The target was glycine cleavage system protein H from Crossiella.

Target sequence: MFVGHQTLRFTRDHTWVRLQGDTLRVGLTEVLTGGLTGLVEVGLPPLGGALHLLAPCGFLATRTWFGDLFTPAAGLVSERNELLFEDPGLVVRDPYESGWLFELRHTGDPLAGTLDGADYLELVSQVL

Starting nanobody, numbered sequentially along the chain: EVQLVESGGGLVQAGGSLRLSCVASGIILKNRRIAWYRQPPGNERDWVATIYGGDTVDADSVKGRFTVSRDNAKNTLYLQMNSLEPEDTATYYCWDGFPFIWGQGTLVTVSS

Predicted structure:
């Protein structure tokens, strides 16, 4: 549950970010993953790839739906969670720890426009 | 309940123009990242353009020919398509990202 993750920042797209030095780890909150029934594939951006805001960088595929992933911050991909290639269900079972998606070396303010836990909780409690 | 309803598709000759609409209910588009996608016959869905706030980004394949815009008073997203070519033939969708809500789509057929 995201409430217990006080060091995380959140986005309106239901991603979380964790800043560690000059790298940013990215994952999905349970608000999004709780709606992912039958997740079968996660597409992640390539290592070294440049990520741009508003352009898709990966995807989520369920048995019935396909949707793009968008990065919460611009930067270069420094790591990917390759466990998701054989076990995409980690995204749903453990979204804040083993279910992380990728890390990037950010090029701007990686937290610009992000919400703290209290503001994200307020957002989720309103009509989405 | 959230709904996205696309309209404005049809048959058009190459070089022509169409304007597609995506009317949303159950969500407010003003502060959401919303995108247009297209699915050519027998192919996977391709990203076309994204709008968030006053910012837009377009796929290279449509750059300079398509323009995405939003009318906040009507809660409606638009895709203005100019200089259409047969390869633009597809069903066009709008998408809000969460909870993976897709509209029914609107078919655009561009004849040579």
């Amino acid at each position: 549950m995201f409430v217990g993750h006080q060091t995380l920042r959140f986005t309106r797209d239901h991603t979380w970010v964790r800043l560690q030095g000059d790298t940013l780890r990215v994952g999905l909150t349970e608000v999004l993953t709780g709606g992912l029934t039958g997740l079968v594939e996660v597409g992640l951006p390539p290592l070294g790839g440049a990520l741009h805001l508003l352009a898709p960088c990966g995807f989520l595929a369920t048995r019935t739906w396909f949707g793009d992933l968008f990065t919460p911050a611009a930067g270069l991909v420094s790591e990917r969670n390759e466990l998701l290639f054989e076990d995409p269900g980690l995204v749903v079972r453990d979204p804040y720890e083993s279910g992380w998606l990728f890390e990037l070396r950010h090029t701007g303010d990686p937290l610009a426009g992000t919400l703290d836990g209290a503001d994200y909780l307020e957002l989720v409690s309103q009509v989405l | 309940e959230v709904q996205l309803v696309e309209s404005g598709g049809g048959l058009v000759q190459a070089g022509g123009s169409l304007r597609l609409s995506c009317v949303a209910s159950g969500i407010i588009l003003k502060n959401r990242r919303i995108a247009w996608y297209r699915q050519p016959p027998g192919n996977e869905r391709d990203w076309v353009a994204t709008i968030y706030g006053g910012d837009t980004v377009d796929a290279d394949s449509v750059k300079g020919r398509f323009t995405v815009s939003r009318d906040n008073a009507k809660n409606t997203l638009y895709l203005q398509m100019n200089s259409l070519e047969p390869e633009d033939t597809a069903t066009y969708y709008c998408w809000d990202g969460f909870p993976f809500i897709w509209g029914q789509g609107t078919l655009v057929t561009v004849s040579s």

All structures and binding effects described here were computed, not measured.

The first candidate was D55T+F98Y+F100P. Binder D55 in CDR2 had grazed target L54, while in CDR3, F98 had contacted target H14, V31 and L32, and F100 target W65 and G67. The candidate was predicted to bind as avidly as its parent, the starting design, which stayed. T55 settled against L54, Y98 against L32 and W65, and P100 against W65, so gains and losses may have cancelled.

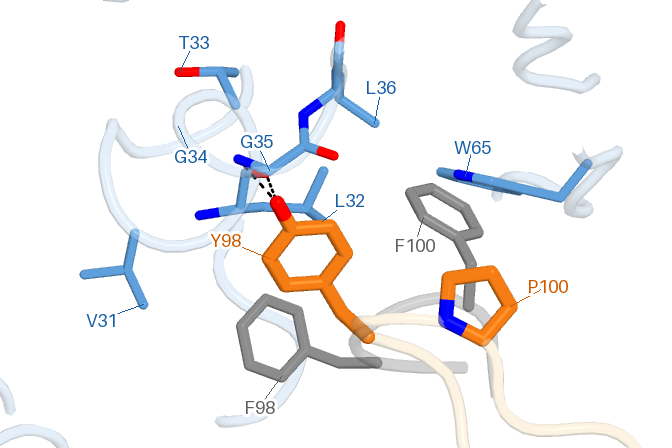
F98Y+F100P near target V31, L32 and W65, with old side chains gray, new ones orange and target residues blue. Here and below, any dashes link polar atoms that lie close in one sampled model; a bond that most other predictions lack is treated as absent in the text.

T50I changed a CDR2 threonine that touched target L54 and hydrogen-bonded to its backbone. The change compromised predicted affinity and was dropped. No reliable binding pose emerged. Isoleucine keeps threonine's branching but lacks its hydroxyl, so the lost hydrogen bond or added bulk was probably responsible.

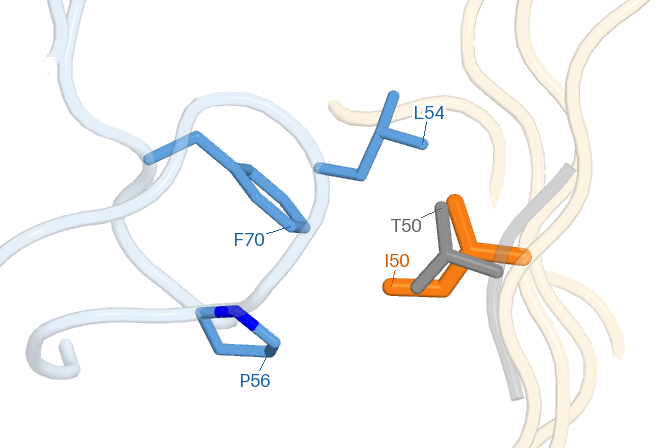
T50I near target L54, P56 and F70.

F98S removed the ring lying against target H14, V31 and L32. Afterwards the binder was expected to bind as before, and the parent stood. Serine only brushed target W65, suggesting that the ring's contacts had brought little net benefit.

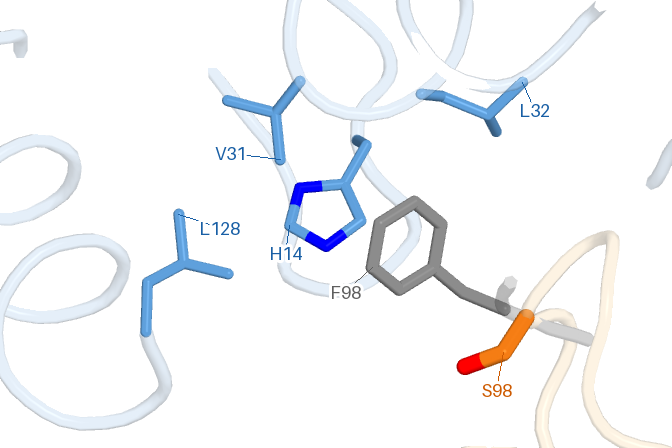
F98S near target H14, V31 and L32.

G97Q added a side chain to a CDR3 position with no lasting target contact. It was predicted to leave binding unchanged and was not kept. Glutamine skimmed target D13, D68, L69 and F70, apparently finding room but no firm partner.

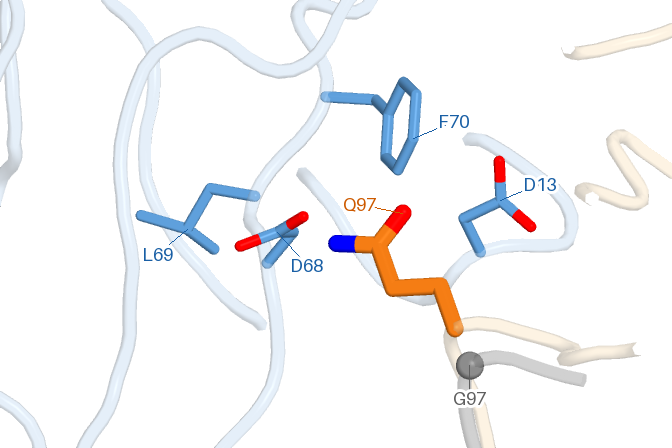
G97Q near target D13, D68, L69 and F70.

Next came R33F+T56H. In CDR1, R33 had formed a salt bridge with target D13 and rested on L54 and F70; T56 in CDR2 had grazed L54. The pair made no difference to modelled binding, so the parent remained. F33 touched the same target residues as arginine, H56 stayed peripheral, and binder Y52 gained contact with target R12. Nonpolar contact may have compensated for the salt bridge.

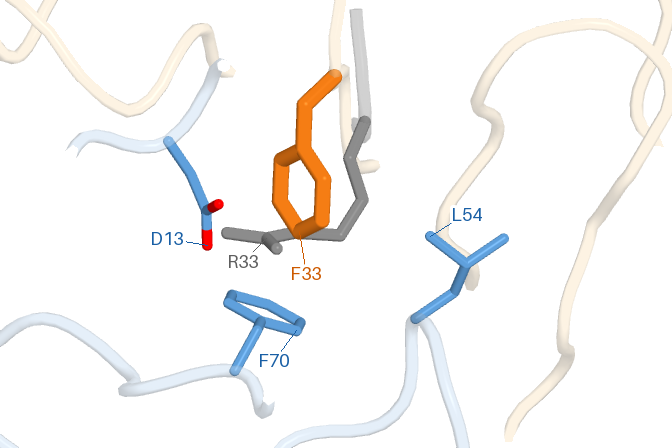
R33F near target D13, L54 and F70.

T50Q+T56F+F100W altered the threonine bonded to target L54's backbone, the threonine skimming that leucine, and the ring against target W65 and G67. This candidate was expected to bind worse and was discarded. It had no dependable pose. Losing T50 was a plausible cause, given T50I, but the larger aromatics could also have contributed.

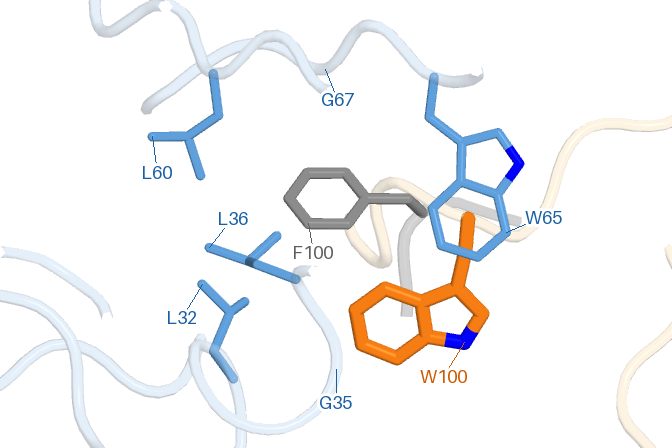
F100W overlaid on the parent's pose, near target L32, L36 and W65.

In I27Q+R33N+F100D, CDR1's I27 had lacked a steady contact, R33 had paired with target D13 beside L54 and F70, and F100 had met target W65 and G67. The candidate was predicted to bind far less avidly than the parent and was set aside. No convincing pose was found. Short polar side chains at 33 and 100 probably suited the hydrophobic surfaces poorly, though no change was isolated.

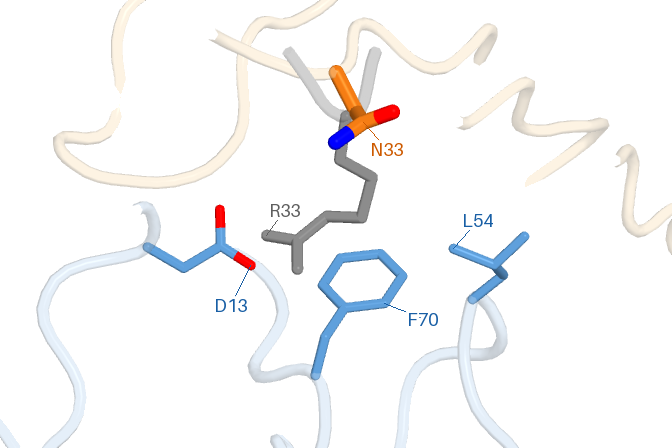
R33N overlaid on the parent's pose, near target D13, L54 and F70.

F98L again replaced the ring against target H14, V31 and L32. The change boosted predicted affinity, and this candidate became the parent. Leucine nestled against target L32 and W65. It may have fitted that patch more comfortably than a rigid ring while supplying nonpolar surface that serine lacked.

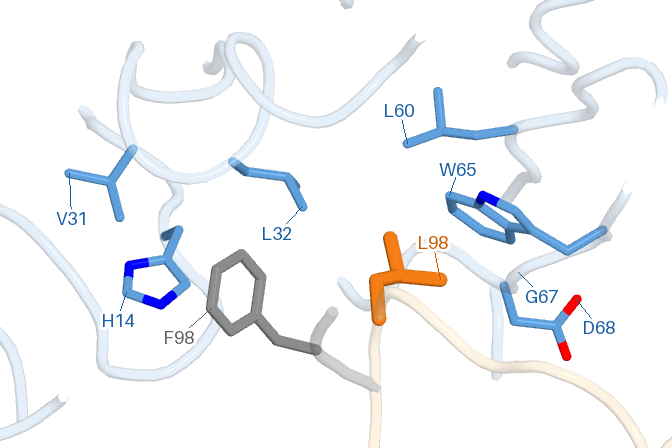
F98L near target H14, V31, L32 and W65.

R33M+G53D+V57N followed. In this parent, R33 bridged to target D13 and touched F70; in CDR2, G53 had no steady contact and V57 lay against target H52 and L54. After these changes the binder was predicted to bind tighter, and all three were carried forward. The pose shifted: M33 contacted target D13, L54 and F70, and N57 hydrogen-bonded to target L53's backbone while still touching L54. Binder Y52 reached target R12 and binder W95 reached target F70, but D53 had no lasting partner. Flexible nonpolar packing and the new hydrogen bond may both have helped.

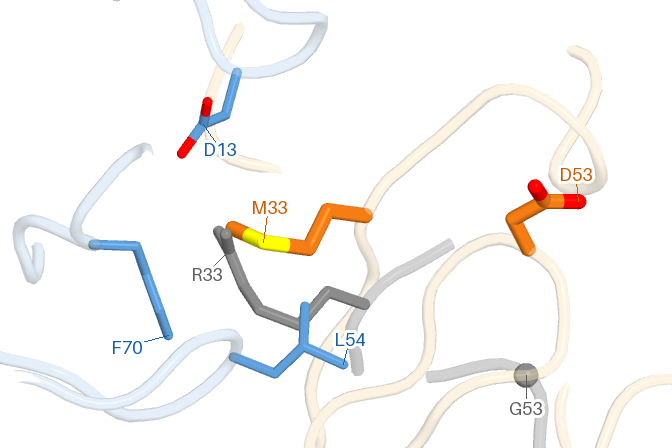
R33M+G53D near target D13, L54 and F70.

Y52L replaced a CDR2 tyrosine that hydrogen-bonded to target R12 and leaned on R12 and L54. It was predicted to make a better binder and was adopted. Leucine kept both packing contacts, and binder D53 now formed a salt bridge with R12. The smaller side chain probably let the charges approach, repaying the lost hydrogen bond.

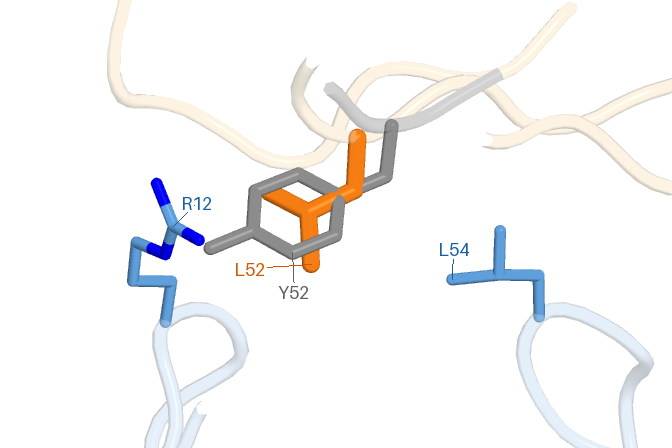
Y52L near target R12 and L54.

P99V changed a CDR3 proline with no persistent target contact. Modelled binding was no different, and the parent was retained. Valine touched target V127, while binder L98 gained contacts with target L123 and V127 and a backbone hydrogen bond to target H14. The contacts did not explain the lack of improvement.

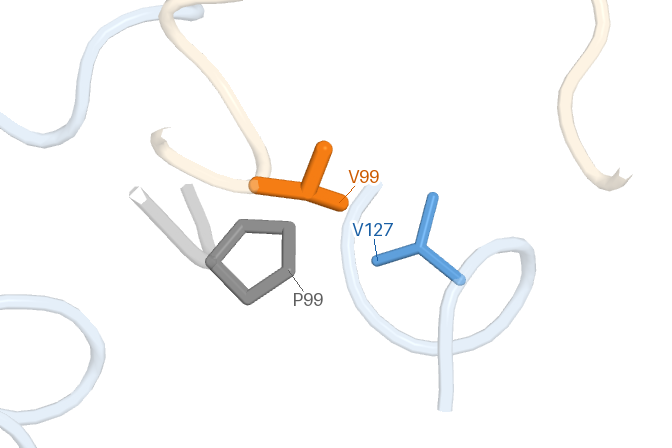
P99V near target V127.

T56W enlarged the residue at the edge of target L54. This candidate was expected to bind about as well as the parent, which stayed. Tryptophan still only grazed L54, so its bulk probably went unused. Binder W95 traded target F70 for W65, binder L98 reached target V127, and binder P99 gained a backbone hydrogen bond to W65.

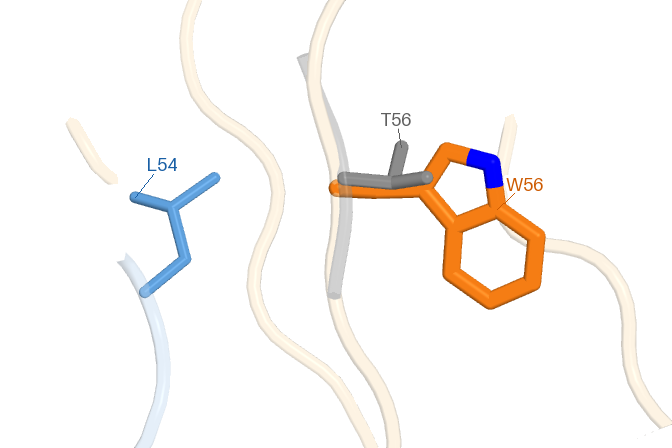
T56W near target L54.

L98Q+F100H replaced a leucine now against target H14 and a phenylalanine against target G35 and W65. The candidate was predicted to bind as avidly as the parent and was not pursued. Q98 hydrogen-bonded to H14, H100 made a backbone hydrogen bond with W65, and binder W95 exchanged target F70 for W65, G67 and D68. Polar bonds may have offset the lost packing.

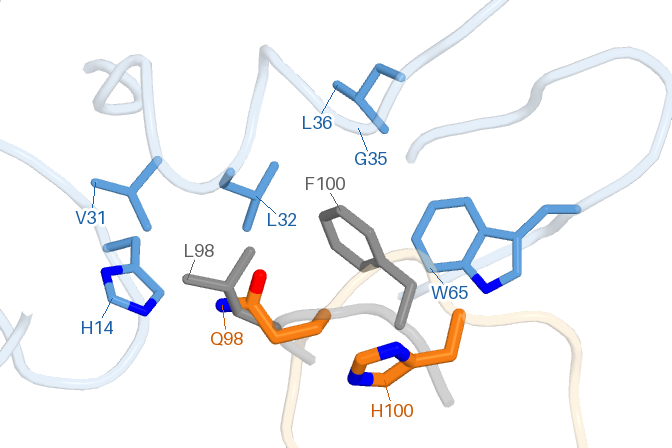
L98Q+F100H near target H14, G35 and W65.

G26V+G97A replaced two glycines: G26 in CDR1 had brushed target Q126, and G97 had no steady contact. The pair raised predicted affinity and entered the parent. V26 lay against target V127 and made a backbone-to-backbone hydrogen bond with L128, while A97 lightly touched target D13, H14, L32 and W65. Binder I28 gained target Q126 and V127, and binder W95 gained target G67. Gripping the target's C-terminus was a plausible reason, although alanine might also have steadied CDR3.

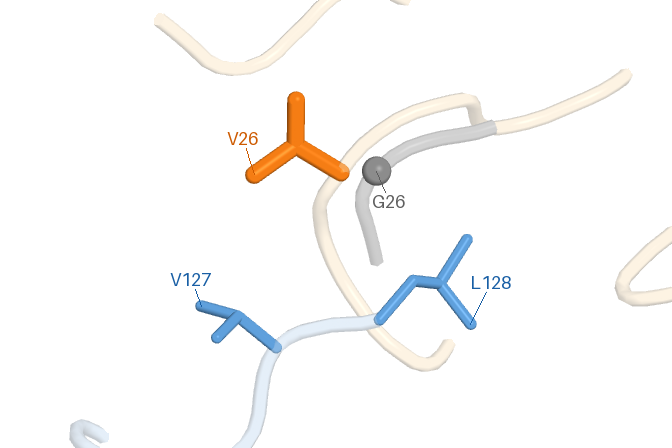
G26V near target V127 and L128.

F100L changed the ring now lying across target L32, G35, L36 and W65. The binder was expected to bind as before, so the parent was kept. Leucine preserved those contacts and added a backbone hydrogen bond with W65, while binder W95 swapped target G67 for W65. This patch apparently did not require an aromatic.

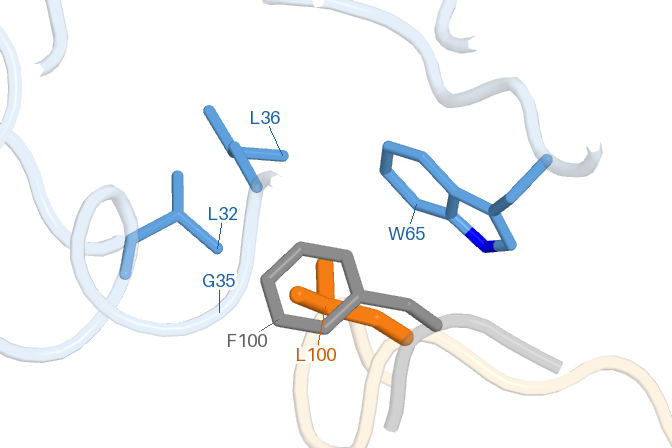
F100L near target L32, G35, L36 and W65.

M33P replaced the methionine spanning target D13, L54 and F70. It was predicted to leave a far poorer binder and was rejected. Proline retained only D13. Binder V26 lost its bond to target L128 and binder I28 lost target Q126 and V127, although binder W95 gained target D68 and binder F100 gained target G67. Proline probably lacked the reach and may have distorted the backbone near CDR1.

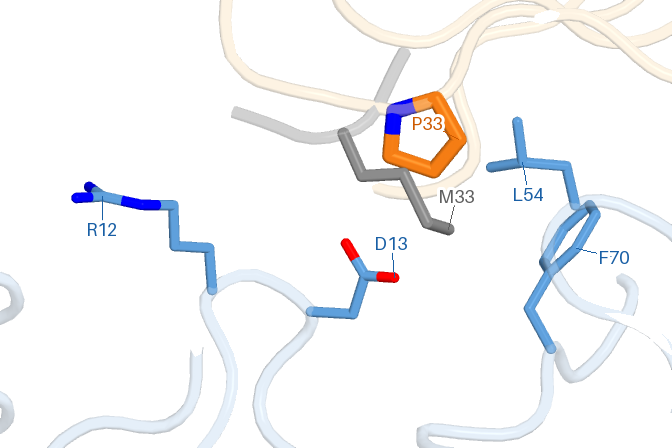
M33P near target R12, D13, L54 and F70.

The best design carried G26V+R33M+Y52L+G53D+V57N+G97A+F98L and was predicted to bind far better than the start, with a confidently modelled interface.

Final sequence: EVQLVESGGGLVQAGGSLRLSCVASVIILKNRMIAWYRQPPGNERDWVATILDGDTNDADSVKGRFTVSRDNAKNTLYLQMNSLEPEDTATYYCWDALPFIWGQGTLVTVSS

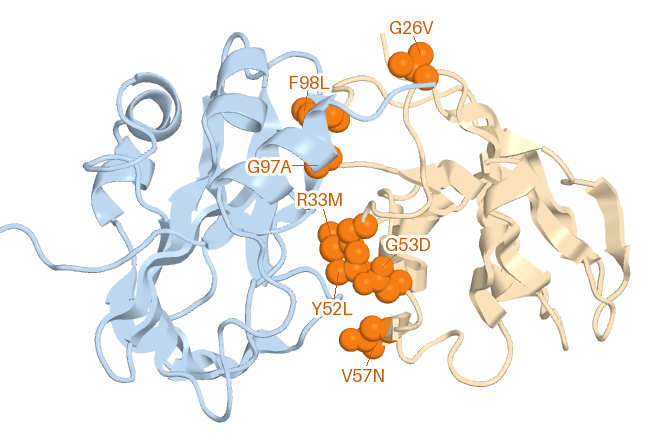
The final complex, with the target pale blue, the binder pale orange and side chains differing from the start as orange spheres.

The predictions favored surrounding target L54 with a long nonpolar side chain at binder 33, which also reached target F70, a leucine at 52, and T50 and N57 bonding to the target backbone. Binder D53 supplied a negative charge for target R12, whereas the salt bridge to target D13 was dispensable. In CDR3, they favored leucine at 98 near target H14 and phenylalanine or leucine at 100 over target L32, L36 and W65. Nonpolar V26 and I28 in the binder held the target's C-terminus.

Several binder residues were never varied, so their importance remained untested: Y37 bonded to target D68, W102 to target F66's backbone and N31 to target R12, while W47 covered target A55 and P56, and W95 target G67 and F70. The predictions argued against replacing binder T50, placing proline at 33, or combining short polar residues at 33 and 100. Extra bulk at 56 and valine at 99 brought no predicted gain.